Fitting a nanobody to a helical surface of a Kribbella TetR/AcrR regulator

The chemical problem at this site was that greasy and charged side chains share one largely helical surface. A binder has to cover leucines and aromatic rings without taking water from neighbouring aspartates and arginine and leaving them unpaired. The target was a TetR/AcrR family transcriptional regulator from Kribbella, and the binder was a nanobody. All structures and outcomes here were computed, and none was measured in a lab.

Target sequence: MSVRVVPAQSLPGTTGAATPEQVLDTAAAVLAKDPAASLGQIALAARIGRTTLHKQFATRHDLLVGVASRALDISEAVVAAAPDDPDPLRRMVVDLLPFGAYLTLLTAQPEVFADDSITARTDALTAPIAAIVAGAGGVRPGVPDWWLVRSLHALMFTAWELVQGGWLAPRDAPDLVLSTFTGGVLTQ

Starting nanobody: QVQLQESGGGLVQAGGSLRLSCAASGSGVSTYPMGWYRQAPGKEREFVATIDSNGVANYADSVKGRFTISRDNAKNTVYLQMNSLKPEDTAVYYCAVLRFNIFNPAGDYAYWGQGTQVTVSS

Numbering runs sequentially along each chain and follows no antibody scheme. In the starting model, CDR3 did most of the touching, with binder F100, I102 and F103 against largely nonpolar patches and binder R99 and D108 in salt bridges to target D123 and R150, respectively. A script chose the mutations, and each variant was built on and compared with the reference, meaning the best design up to that point.

With T31→W in CDR1, the modelled interface deteriorated. The threonine had only grazed target A127 and D145. The variant could not be placed reliably on the target, so the contacts did not explain the loss.

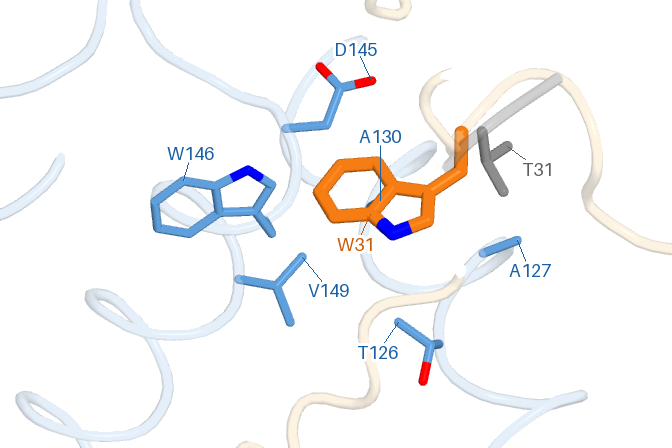
T31→W is shown with the old side chain in gray, the new one in orange and target residues, including A127, D145 and W146, in blue. In every panel, a dashed line is a polar contact in that particular model; the description keeps to bonds found in a majority of the models.

A variant carrying R99→W, N101→D, I102→V and G107→S in CDR3 was predicted to bind far more weakly. It gave no trustworthy complex, but it removed the charge that had paired with target D123 and shortened the side chain lying on target T126 and V149. An acid also replaced the hydrogen-bond partner of target T122, possibly repelling D123 next door. No mutation could be blamed individually.

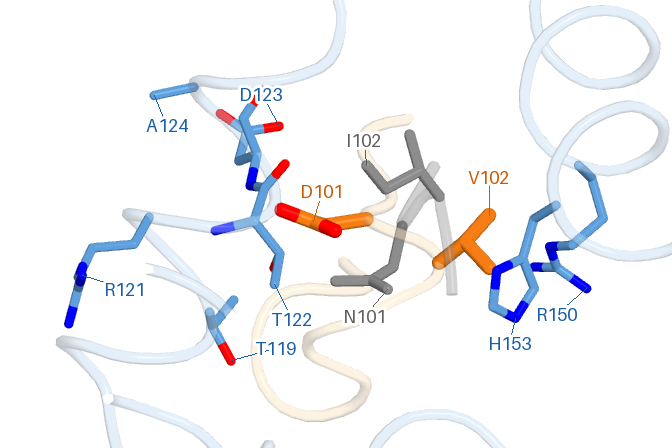
I102→V and N101→D are laid onto the earlier design's pose, near target T122, D123 and R150.

N104→Q in CDR3 weakened predicted binding. The asparagine had hydrogen-bonded to the backbone of target L106 and T107 while resting against P110 and F113. The variant's placement was uncertain, but glutamine's extra methylene may have carried the amide past those partners.

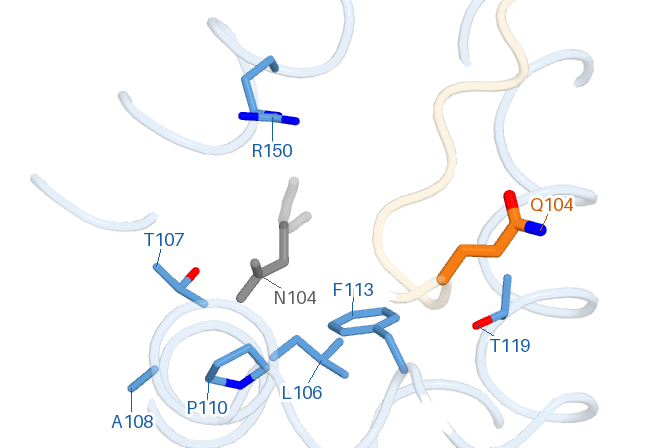
N104→Q is shown with target L106, T107, P110 and F113.

When T31→K in CDR1 was combined with I102→E, F103→I and D108→E in CDR3, the modelled interface deteriorated sharply. No dependable arrangement emerged. Plausible costs included a charge where isoleucine had met target T126 and V149, loss of the ring against target L106, T122 and H153, and a longer reach in the salt bridge to target R150.

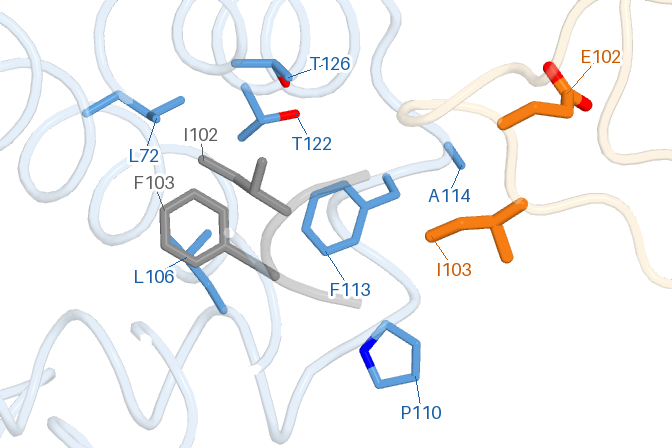
F103→I and I102→E are overlaid on the earlier design's pose, beside target L106, F113, T122 and T126.

Y32→I in CDR1, N54→L and V56→K in CDR2, and N104→Y in CDR3 together gave weaker predicted binding. They replaced side chains that had hydrogen-bonded to target D123 and to the backbone of target V143, L106 and T107. Losing those bonds may have mattered, though the new geometry was too uncertain to tell. The starting design remained the reference.

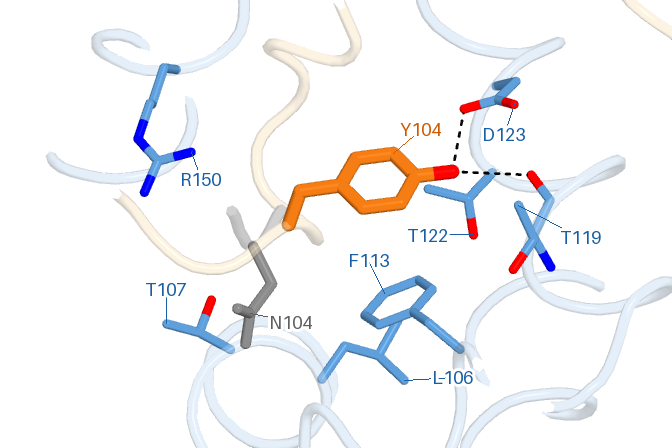
N104→Y is shown among target L106, T107, F113 and T119.

Pairing T31→W with D52→A in CDR2 improved the modelled interface greatly. The aspartate had only brushed target P144, whereas alanine settled against it, and binder N54 gained contact with target P144 and D145, including a backbone hydrogen bond to D145. Binder W31 merely skimmed target A130. Meanwhile binder Y32 lost its hydrogen bond to target D123, and binder N101 let go of target F113 and R150.

Since the tryptophan alone had hurt, D52→A made the difference in this background, perhaps because removing a carboxylate near target D145 let CDR2 approach more closely. Both mutations were carried into the new reference.

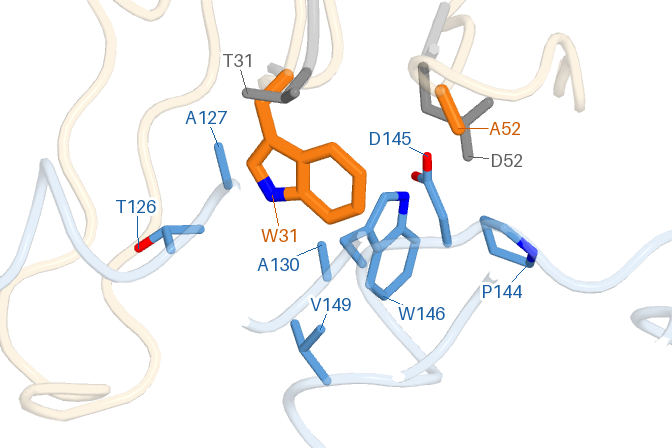
T31→W and D52→A are shown with target A130, P144, D145 and W146.

W31→R with N104→S was predicted to bind much more weakly. The tryptophan's contact had been slight, while the asparagine had leaned on target F113, which serine may have been too short to reach. With no reliable model of the pair, the cause stayed open.

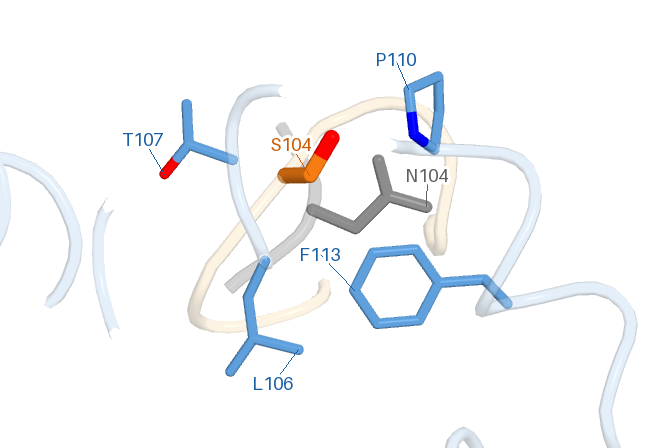
N104→S is shown beside target L106, T107, P110 and F113.

The modelled interface deteriorated severely with A52→D and N101→P, and the nanobody's position became uncertain. The acid returned to the position that had faced target P144, and proline could not supply the asparagine's hydrogen bonds to target T122 and D123. Proline might also have distorted CDR3, so either mutation could have contributed.

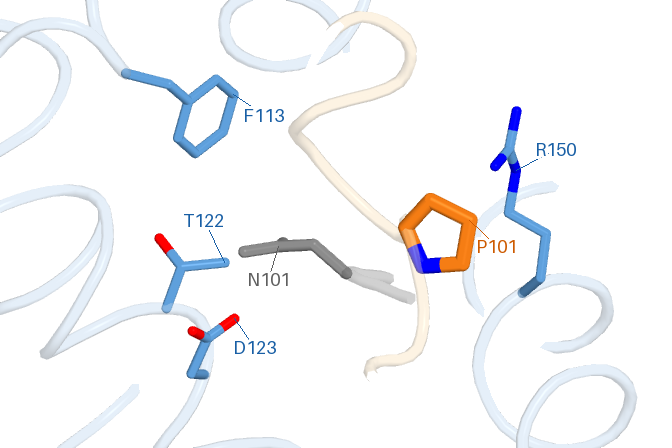
N101→P is shown near target F113, T122, D123 and R150.

F103→K alone made predicted binding far weaker. In the reference, this CDR3 ring lay among target L106, T122, L125 and I129. No convincing complex was found for the lysine, probably because such a nonpolar hollow offers little compensation for burying a charge.

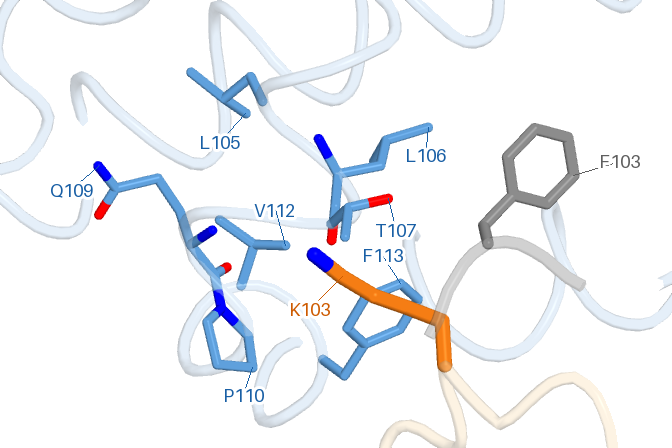
F103→K is laid onto the earlier design's pose, with target L106, T107, P110 and F113.

Y32→L plus N104→R caused a large deterioration of the modelled interface. The arginine looked productive, keeping contact with target F113 and adding a hydrogen bond to T119, a salt bridge to D123 and a backbone hydrogen bond to R150. However, the leucine found no lasting partner, and binder F100, N101 and I102 lost their respective contacts with target T126, T122 and I129. The new polar bonds may have come at the expense of the loop's overall fit.

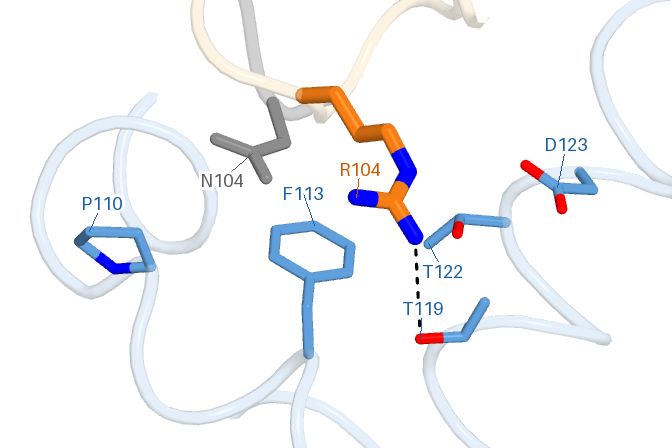
N104→R is shown with target F113, T119 and D123.

With V56→S in CDR2, the nanobody was predicted to bind far more weakly. Valine had covered target G142, V143 and P144. The variant could not be positioned with confidence, but a smaller, polar side chain would be expected to cover that loop poorly.

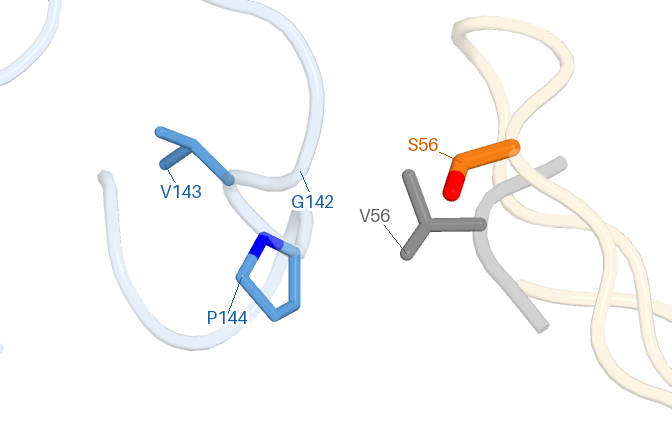
V56→S is shown next to target G142, V143 and P144.

Y32→N in CDR1 with F100→I, Y109→K and A110→I in CDR3 improved the modelled interface. The phenylalanine had spanned target T126, W146, V149 and R150, while isoleucine kept only W146. Binder W31 now lay against target W146 and V149, suggesting that the smaller neighbour had made room for it. Binder N101 traded its hydrogen bonds to target T122 and D123 for contact with F113, and binder I102 lost target I129.

The new residues at binder positions 32, 109 and 110 made no persistent contact, though indirect effects could not be excluded. All four mutations entered the reference, with the credit undivided.

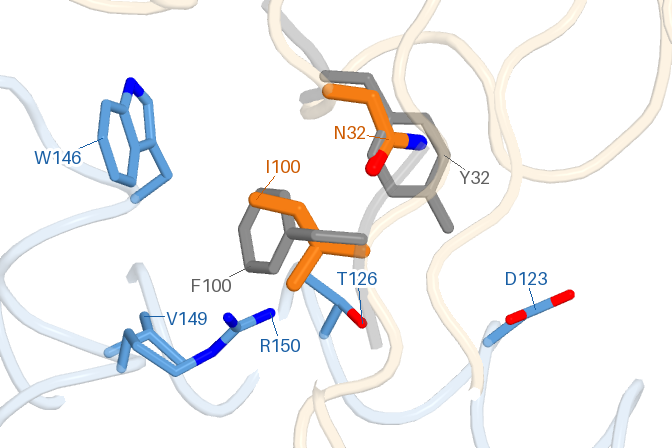
F100→I and Y32→N are shown with target D123, W146, V149 and R150.

Predicted binding weakened greatly with I102→Q and D108→W. Isoleucine had touched target L125, T126 and V149, of which glutamine retained only V149, and the tryptophan reduced the salt bridge with target R150 to a glancing contact. Binder W31 also came away from target W146 and V149. Gains elsewhere, such as binder F103 meeting target H153, evidently did not compensate.

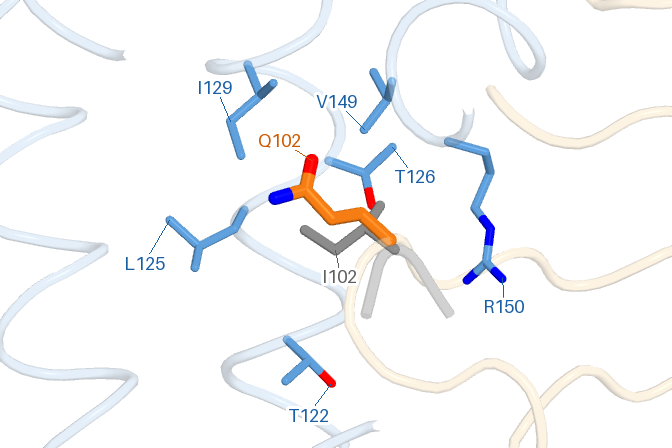
I102→Q is shown among target L125, T126 and V149.

On its own, I102→G made the modelled interface deteriorate steeply, leaving no credible binding arrangement. Glycine removed the side chain that had sat against target L125, T126 and V149, and it may also have made CDR3 too flexible.

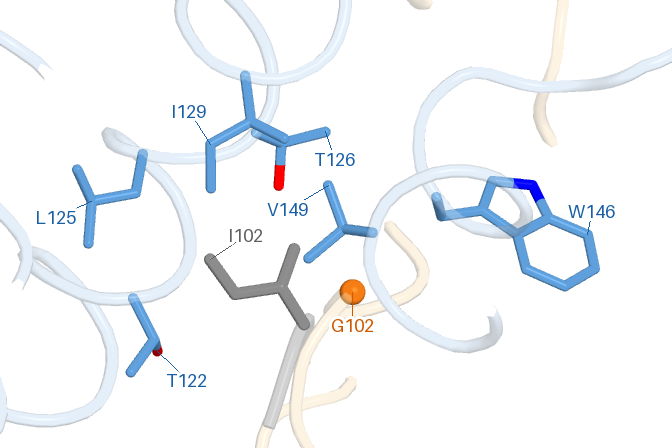
I102→G is shown with target L125, T126, I129 and V149.

The G107→V variant was predicted to bind more tightly. This CDR3 glycine had had no consistent partner, whereas valine rested on target P110 and F113. Binder N104 also gained contact with target F113 and a hydrogen bond to the backbone of target L106. The valine probably covered exposed nonpolar surface and steadied the loop, and it was kept in the reference.

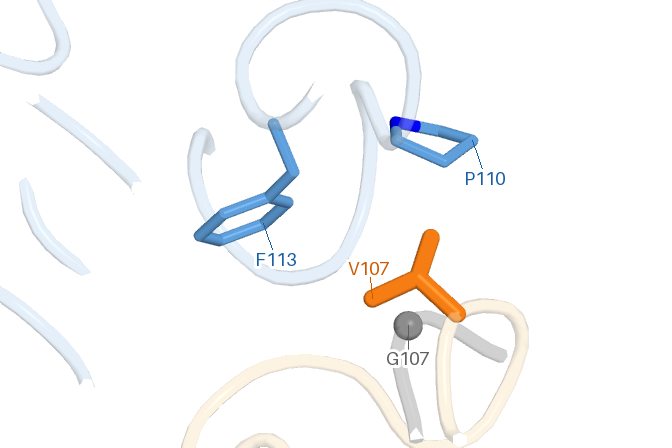
G107→V is shown beside target P110 and F113.

S53→L in CDR2 with I100→M in CDR3 left predicted binding about the same. The serine's hydrogen bond to target D145 gave way to one from the leucine's backbone, and methionine kept target W146 while also reaching R150. The mutations may each have been neutral or may have offset each other, and neither was retained.

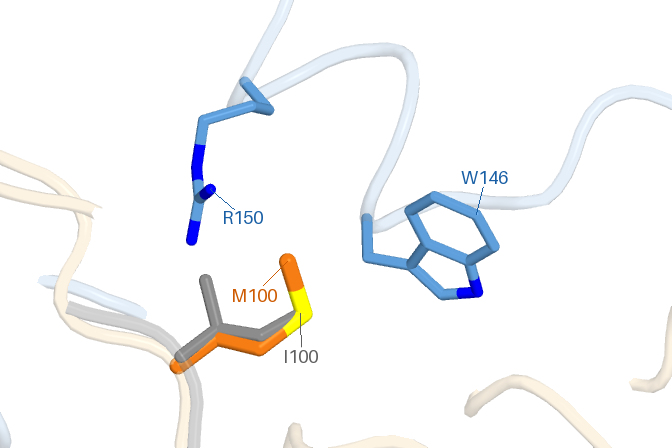
I100→M is shown with target W146 and R150.

The best design overall carried T31→W, Y32→N, D52→A, F100→I, G107→V, Y109→K and A110→I. Its interface was modelled with confidence, and it was predicted to bind far more tightly than the starting nanobody.

Final nanobody: QVQLQESGGGLVQAGGSLRLSCAASGSGVSWNPMGWYRQAPGKEREFVATIASNGVANYADSVKGRFTISRDNAKNTVYLQMNSLKPEDTAVYYCAVLRINIFNPAVDKIYWGQGTQVTVSS

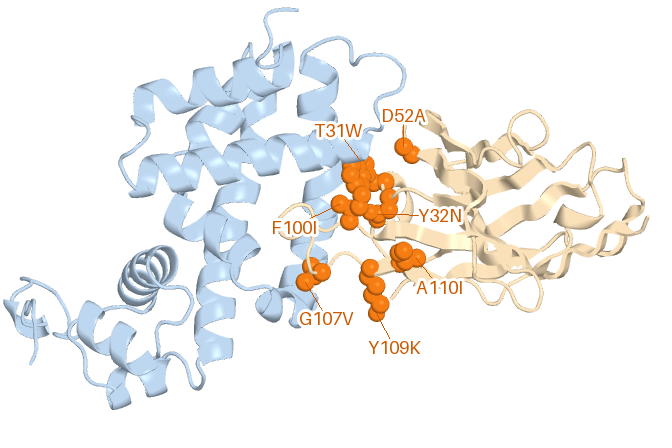
The whole final complex is shown with the target in pale blue, the binder in pale orange and the side chains that differ from the start as orange spheres.

For this target, the predictions favored a nonpolar CDR3 core, with binder I102 against target L125, T126 and V149, binder F103 among target L72, L103, L106 and L125, and binder V107 over target P110 and F113. Around that core, the best model kept binder N104 as a short amide bonded to the target backbone, and binder R99 and D108 paired with target D123 and R150, although neither salt bridge was tested alone.

Along target G142 to D145, the predictions favored a small uncharged residue at binder position 52 and valine at 56, with binder N54 supplying hydrogen bonds. Binder W31 came to cover target W146 and V149 in designs that also carried A52 and I100. The clearest things to avoid were a lysine at binder 103, no side chain at 102, a longer amide at 104, a small polar residue at 56, and an acid at 52 alongside W31.